Engineer: This site mixes exposed phenylalanines and leucines with lysines, arginines and a few acids, mostly on helices. How does an antibody cover the greasy parts without burying charges unpaired? The target is an Hpt domain-containing protein from Neolewinella agarilytica.

Target: MASGDLSFKQELIDVYLRDLTQMKRQLSKAFSERDFVSLKRVFHTLKSNAKVLGSDSLSALCLVLEKASEGKDLKRVASLLPEFSSQVKMHERDLKKSIKGLS

Starting Fv: VH: QVQLQQSGPEDVKPGASVKISCKASGYSITDYLVWWNWVKQSPGKGLEWLAHISAEGFDDYNPSLKSRATLTVDKSSSTVYLELRSLTSEDSSVYYCARDDWDPDDFIRQYWGQGTTVTVSS VL: DIVMTQTPSSLPVSLGDQASISCRSSQSLVNSNGNNMLEWYLQKPGQSPKLLIYKASNRASGVPDRFSGSGSGTDFTLKISRVEAEDLGIYYCFQKHDYPATFGAGTKLELK

Co-folded model of the target and the binder:
């Protein structure tokens, strides 16, 4: 039970880290194209995933970015992207540390 | 008007690395929605898109670079750098930087550097 | 990768002629916003490329209205209503819908 739980949790985090890389690429493309539909969709997904995986701050930022995207507020999205990038890096680092801590 | 000035010609040996700079000067219409692109043109051939990086740090690379390239942006000096590693004769080309400045209303102003010739000779 | 096929490869003209250049993509260039992510460029000898048209039909700043772009999905056309000497050079189409972004092989617009 405990060893299977450790292996399952590690695998879940690895899948999520890969998904996060793809979501960053999707955001880059959507931002460059002013694709508010795709921006909203990706921030919505990240909002839920970040909350489940222990980053309430990233989740809250994604909610703001999702709403800005829904309102087609490109300036608001752009102004928040530097903080978003910083928080994503922190989230990735924290997840990688949690894998190390499980071993 | 923005002007892009690229670093000068490079003559290097196979296996070396180069770091090409592209510096923006002049008036810019925005401090966001800025995209830097790098484009390669081999002698007598067409254009190949290599990579781009946004002012916010989003980047993407042509797989043809085989992970030998890195883009960096220095916002304080309005300069982008392209580092190419493990050079071969296939990398001998003119390298252009181009910058897309997008208005929030979807109007673009695009600027090009003068090109940087890289020659890889054995 | 999205393949961009330009025709013709060479287009001889007389000054004042109308010129038409075709570009076909191997996949649709329409993004989720409904925009065609297709650009047209002109490169004169010894010069950097210059953006003419973005999103298939929008003229870039400073581009004369004798240049027009049209088309959607996979088929695109650049037209020059009256060719002038300054229009001579190599024209490229370029897609930025999917990465890696890709250019067509080029069309040389030259005097007969």
């Amino acid at each position: 039970m405990a060893s299977g739980d450790l292996s399952f949790k590690q695998e879940l985090i690895d899948v999520y880290l890969r998904d996060l890389t793809q979501m960053k690429r999707q955001l880059s493309k959507a931002f460059s194209e002013r694709d508010f539909v795709s921006l909203k969709r990706v921030f919505h997904t990240l909002k839920s995933n970040a909350k489940v995986l222990g980053s309430d701050s990233l989740s809250a930022l994604c909610l703001v970015l999702e709403k800005a995207s829904e309102g087609k507020d490109l300036k608001r999205v752009a102004s928040l992207l530097p903080e978003f990038s910083s928080q994503v890096k922190m989230h990735e680092r924290d997840l990688k540390k949690s894998i190390k801590g499980l071993s | 008007q923005v002007q892009l000035q690229q670093s000068g010609p490079e003559d290097v040996k196979p296996g070396a690395s180069v770091k090409i700079s592209c510096k923006a000067s002049g008036y810019s219409i925005t401090d966001y929605l800025v995209w830097w692109n790098w484009v390669k043109q081999s002698p007598g051939k067409g254009l190949e898109w290599l990579a781009h990086i946004s002012a916010e740090g989003f980047d993407d690379y042509n797989p043809s670079l085989k992970s030998r390239a890195t883009l960096t942006v220095d916002k304080s000096s309005s300069t982008v750098y392209l580092e190419l590693r493990s050079l071969t004769s296939e990398d001998s080309s003119v390298y252009y930087c181009a910058r897309d400045d997008w208005d929030p209303d979807d109007f673009i102003r695009q600027y090009w550097g003068q090109g940087t010739t890289v020659t890889v000779s054995s | 990768d999205i393949v961009m096929t330009q025709t013709p490869s060479s287009l001889p003209v007389s000054l004042g002629d109308q010129a038409s250049i075709s570009c076909r993509s191997s996949q649709s260039l329409v993004n989720s916003n409904g925009n065609n992510m297709l650009e047209w460029y002109l490169q004169k000898p010894g010069q950097s490329p210059k953006l003419l048209i973005y999103k298939a039909s929008n003229r870039a700043s400073g581009v004369p209205d004798r240049f027009s772009g049209s088309g959607s999905g996979t088929d695109f056309t650049l037209k020059i209503s009256r060719v002038e000497a300054e229009d001579l050079g190599i024209y490229y189409c370029f897609q930025k819908h999917d990465y890696p972004a890709t250019f067509g092989a080029g069309t040389k617009l030259e005097l007969k």

Analyst: Every structure and outcome here is a model's prediction, with no binding measurements behind it. Numbering is sequential along each chain. The starting Fv, our first reference, has no reliable pose.

Engineer: What does heavy-chain Y32L in CDR-H1 do, together with light-chain M37V in CDR-L1?

Analyst: The variant is expected to be a weaker binder. Both side chains shrink, but neither design docks convincingly, so contacts offer no explanation. The reference stays.

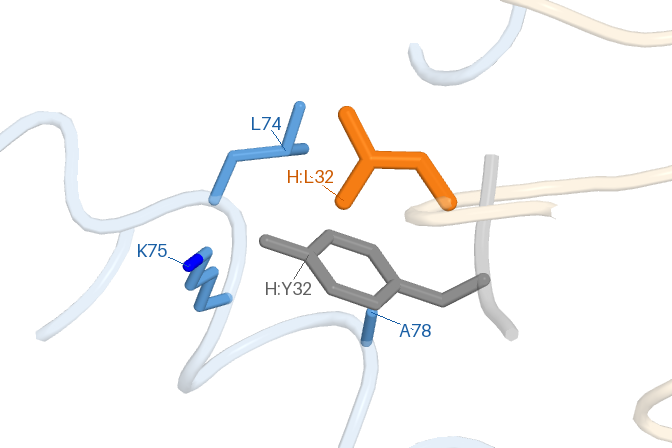
Heavy-chain Y32L with target L74, K75 and A78; in close-ups the old side chain is gray, the new one orange and target residues blue. Throughout, dashed lines are the polar contacts of just the one model drawn; the text counts only contacts that most of the models share.

Engineer: And heavy-chain F58T/D60E/W102D, across CDR-H2 and CDR-H3?

Analyst: That is predicted to be damaging and is dropped. Aromatic rings give way to small polar groups, possibly costing packing surface, but there is still no dependable pose to interpret.

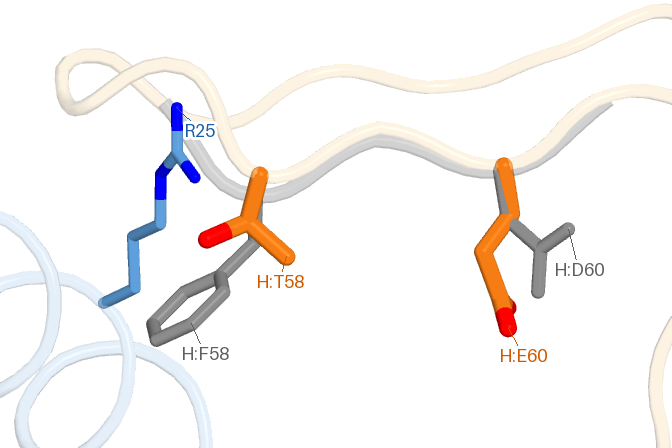
Heavy-chain F58T/D60E with target R25, the old binder laid onto the new pose.

Engineer: What about heavy-chain W35V in CDR-H1?

Analyst: This variant is expected to be a much stronger binder and becomes the reference. A confident pose emerges, with valine resting against target F31 and S32. I infer that the bulky indole obstructs this approach, whereas a compact hydrophobic group fits against the helix.

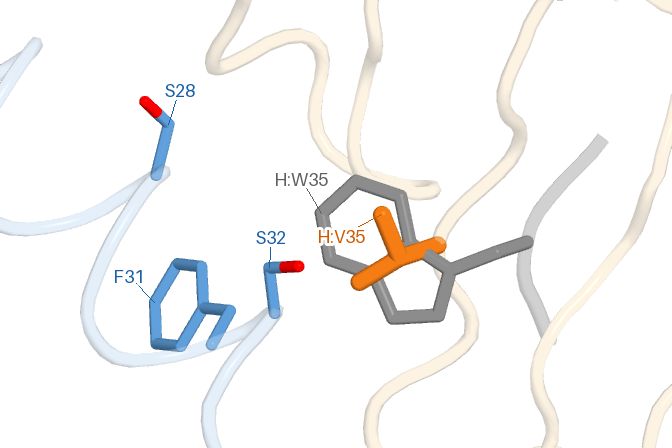
Heavy-chain W35V with target S28, F31 and S32.

Engineer: How does light-chain S32Y in CDR-L1 fare?

Analyst: It is predicted to be severely damaging, so serine stays. Serine hydrogen-bonds to target D35 and S38; with tyrosine, the pose becomes uncertain. The ring probably crowds the site and holds its hydroxyl too far out.

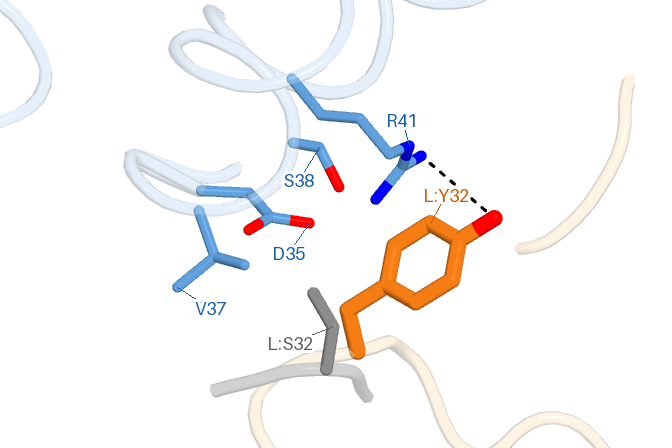
Light-chain S32Y with target D35, V37, S38 and R41.

Engineer: And a smaller residue there, light-chain S32G?

Analyst: We again expect a much weaker binder and keep the reference. Glycine loses those hydrogen bonds and only grazes target D35 and V37. Light-chain N33 gains a bond to the target R34 backbone, but heavy-chain S54 and F58 come off target F31. Both replacements suggest that this position needs a hydroxyl on a short side chain.

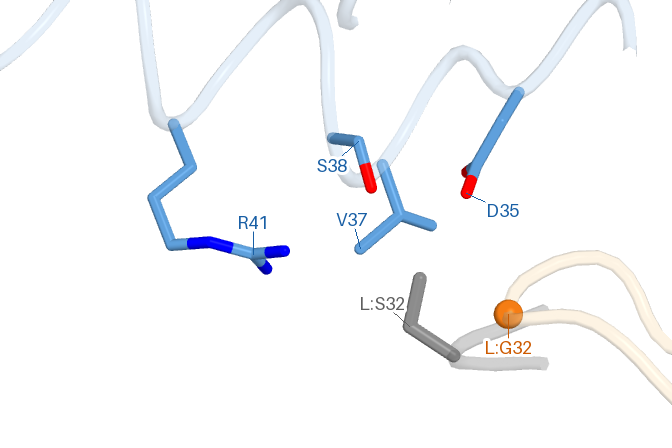
Light-chain S32G with target D35, V37, S38 and R41.

Engineer: What happens with heavy-chain W102Y/I108N in CDR-H3?

Analyst: The pair is predicted to be highly damaging and is discarded. In the reference, the tryptophan lies against target R34, F36 and L74, and the isoleucine against R34. The variant has no reliable pose. Reduced nonpolar cover for the arginine is a plausible cause, though neither mutation is isolated.

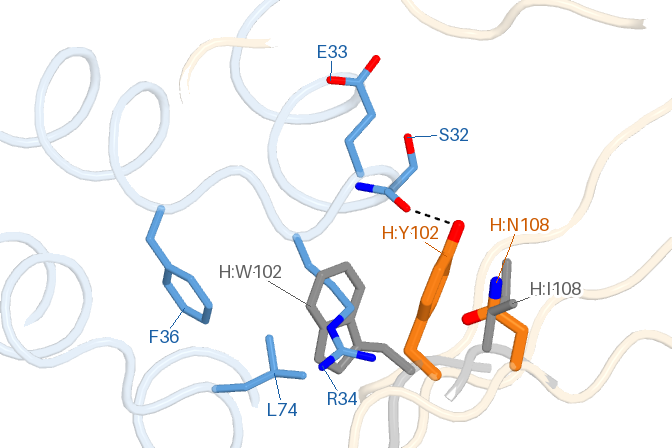
Heavy-chain W102Y/I108N with target S32, E33, R34, F36 and L74.

Engineer: Next, heavy-chain D100E/W102F with light-chain K96R in CDR-L3?

Analyst: A far weaker binder is expected, and the reference stands. Heavy-chain D100 only brushes target R34, but W102 packs broadly and light-chain K96 hydrogen-bonds to the target S32 backbone. Confident docking disappears. These conservative swaps still alter reach and hydrogen-bond geometry, and any could be responsible.

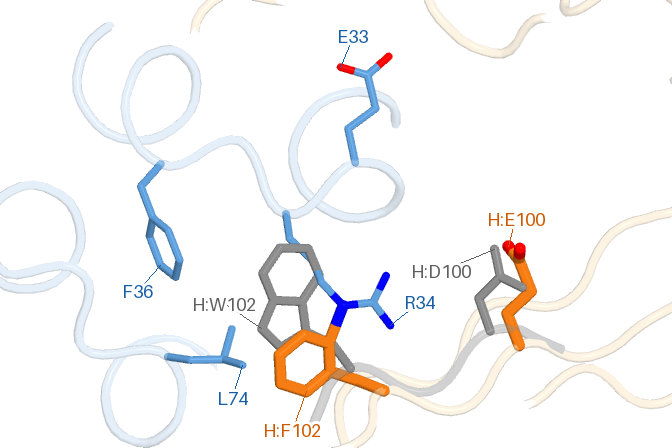
Heavy-chain D100E/W102F with target E33, R34, F36 and L74.

Engineer: Does light-chain Y99E in CDR-L3 change things?

Analyst: It is predicted to be strongly damaging and is not kept. Tyrosine packs against target K29 and hydrogen-bonds to target S32, while glutamate hardly reaches K29. The light-chain K96 bond and heavy-chain I108 packing also go. Apparently a ring along the lysine's hydrocarbon stem is worth more here than an opposite charge.

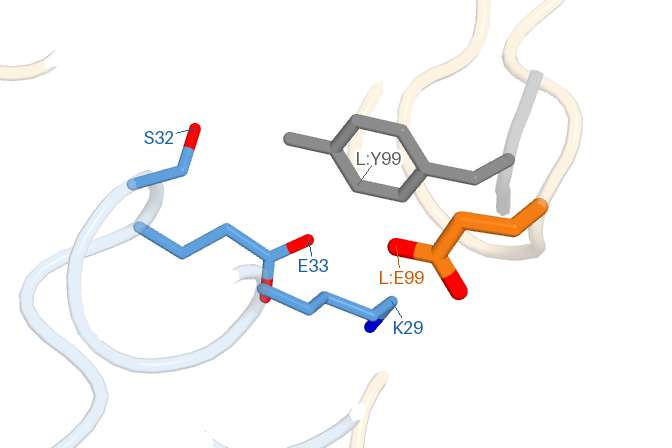
Light-chain Y99E with target K29, S32 and E33.

Engineer: What about heavy-chain Y32L/D60G, in CDR-H1 and CDR-H2?

Analyst: That variant is expected to be a much weaker binder, leaving the reference unchanged. The tyrosine leans on target K75, and the aspartate forms a salt bridge with target R25. Glycine cannot pair with that charge, and leucine offers no flat face. Either may explain why the pose is no longer trustworthy.

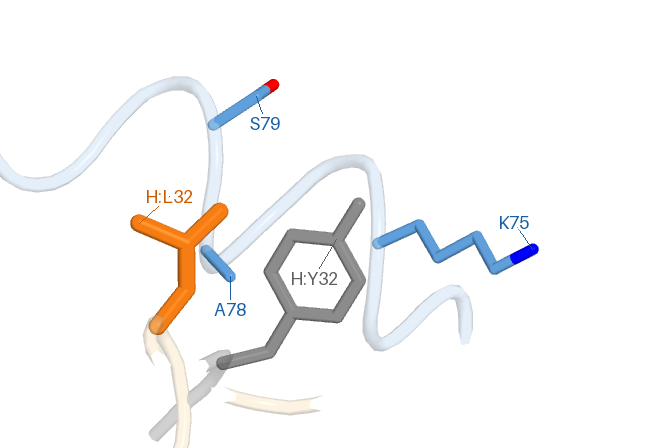
Heavy-chain Y32L with target K75, A78 and S79, the variant laid onto the earlier design's pose.

Engineer: And light-chain N33D/H97R, in CDR-L1 and CDR-L3?

Analyst: These are predicted to be advantageous and enter the reference. The local contacts do not explain why: the aspartate trades asparagine's hydrogen bond with target D35 for a like-charge approach, and the arginine keeps a backbone bond to target K29 while bringing positive charge near it.

The benefit may lie in the heavy chain. There, E56 gains packing against target S85, D106 meets target R34, and P104 replaces D101 in bonding to R34 through its backbone. However, W102 and P104 leave target L74.

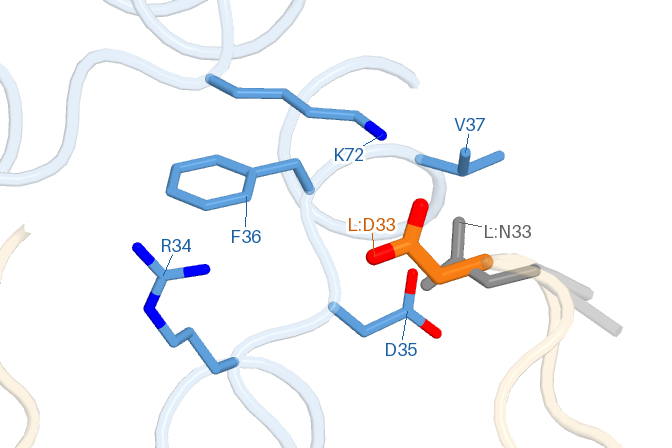
Light-chain N33D with target R34, D35, F36, V37 and K72.

Engineer: How about heavy-chain W102F/P104D with light-chain D33E?

Analyst: The combination is predicted to be very damaging and is set aside. No credible pose remains. Phenylalanine lacks the indole NH that can bond to the target S32 backbone, and replacing proline may loosen the loop holding target R34. Glutamate also lengthens the acid beside target D35. Their effects cannot be separated.

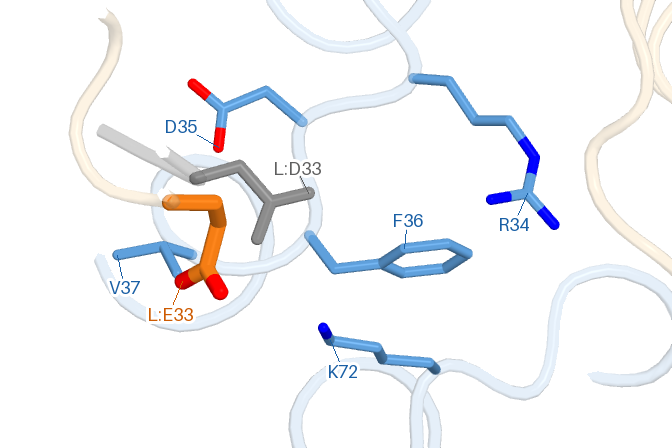
Light-chain D33E with target R34, D35, F36, V37 and K72, the variant laid onto the earlier design's pose.

Engineer: What follows from heavy-chain D101E in CDR-H3 with light-chain M37I/D98N, in CDR-L1 and CDR-L3?

Analyst: This is expected to be a stronger binder, and it takes over as the reference. The mutated residues' contacts hardly change: heavy-chain 101 has no consistent partner, light-chain 37 still packs against target E33, and light-chain 98 still skims target K29. But heavy-chain W102 gains packing against E33, and light-chain K96 adds a hydrogen bond to target S32. The mutations may jointly settle the neighboring loops.

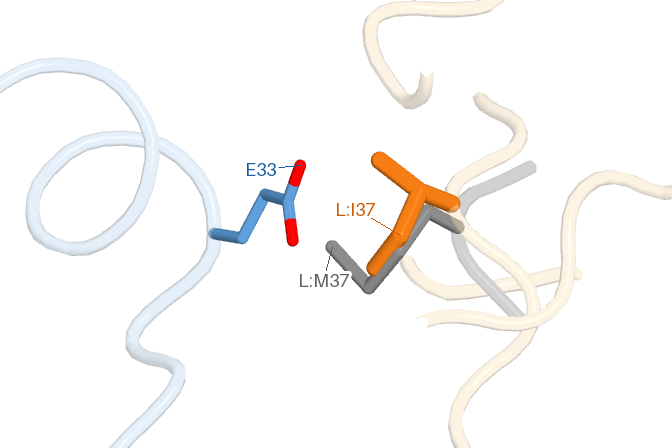
Light-chain M37I with target E33.

Engineer: And heavy-chain S54T/D100T, in CDR-H2 and CDR-H3?

Analyst: They are predicted to be damaging, so the reference holds. Threonine 54 touches target S28 as well as F31, while position 100 has no stable contact before or after. Yet heavy-chain W102 leaves target E33, heavy-chain P104 loses its bond to target R34, and light-chain K55 approaches that arginine's like charge. The added packing seems not to offset this disturbance.

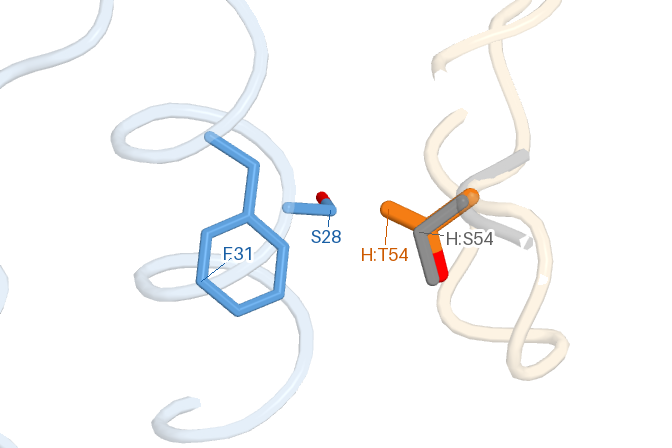
Heavy-chain S54T with target S28 and F31.

Engineer: What does light-chain L29V in CDR-L1 do?

Analyst: It is predicted to be tolerated, with essentially no change, and the reference keeps leucine. Neither residue contacts the target consistently, which probably explains the indifference.

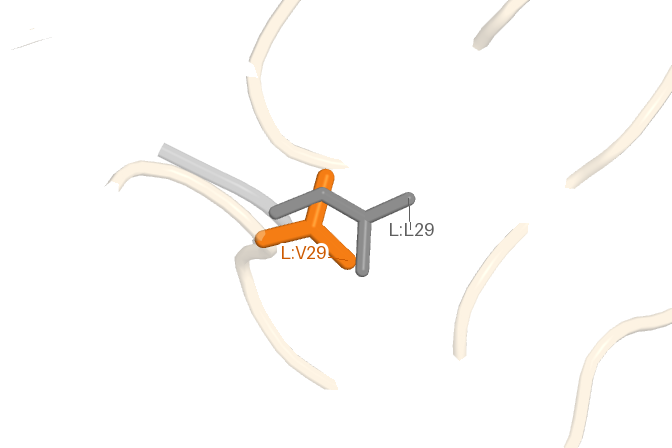
Light-chain L29V, with no target residue close enough to draw.

Engineer: And heavy-chain S54I/F58L in CDR-H2 with light-chain D33E?

Analyst: The expectation is a weaker binder, and the reference remains. Isoleucine adds contact with target S28. Leucine keeps target K24, F31 and F84 but exchanges S85 for L27. Glutamate bonds to the backbone of target F36 and V37, though it stays near D35, and heavy-chain E56 gains a salt bridge with target K89.

Meanwhile, heavy-chain V35 loses target F31, E56 loses target L81, and W102 loses its bond to the target S32 backbone. I infer that gains at the rim cannot pay for losses at the center, without blaming any one mutation.

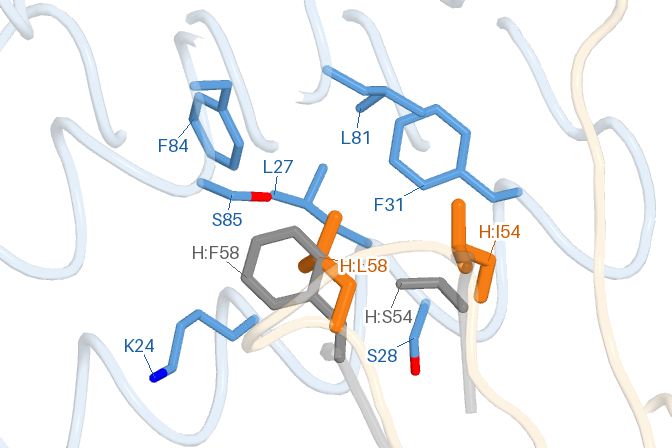
Heavy-chain S54I/F58L with target K24, L27, S28, F31, L81, F84 and S85.

Engineer: Which design is best overall?

Analyst: The one carrying heavy-chain W35V/D101E and light-chain N33D/M37I/H97R/D98N. It has a confident modelled interface and is expected to be a far stronger binder than the start.

Final Fv: VH: QVQLQQSGPEDVKPGASVKISCKASGYSITDYLVVWNWVKQSPGKGLEWLAHISAEGFDDYNPSLKSRATLTVDKSSSTVYLELRSLTSEDSSVYYCARDEWDPDDFIRQYWGQGTTVTVSS VL: DIVMTQTPSSLPVSLGDQASISCRSSQSLVNSDGNNILEWYLQKPGQSPKLLIYKASNRASGVPDRFSGSGSGTDFTLKISRVEAEDLGIYYCFQKRNYPATFGAGTKLELK

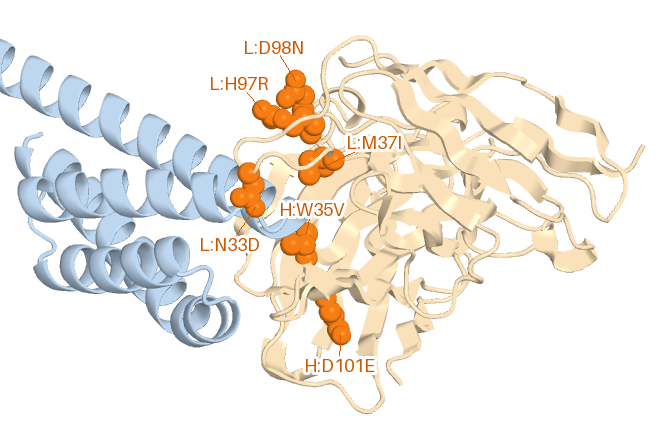
The final complex, target pale blue and binder pale orange, with side chains that differ from the start as orange spheres.

Engineer: So what does this target want from a binder?

Analyst: The predictions favor close packing around target F31 and a grip on the stretch from S32 to S38. Single mutations give the clearest evidence: compact valine at heavy-chain 35, serine's short hydroxyl at light-chain 32, and tyrosine at light-chain 99 against target K29.

With less certainty, they favor heavy-chain F58 on the aromatic patch, a small residue at heavy-chain 54, and heavy-chain W102 and P104 holding target S32 to R34. Heavy-chain acids D31, D60 and D106 pair with target K75, R25 and R34, respectively.

The predictions disfavor bulk at heavy-chain 35, tyrosine or glycine at light-chain 32, and trading a packed aromatic ring for a charge. Extra peripheral contacts appear not to help when the central ones slip.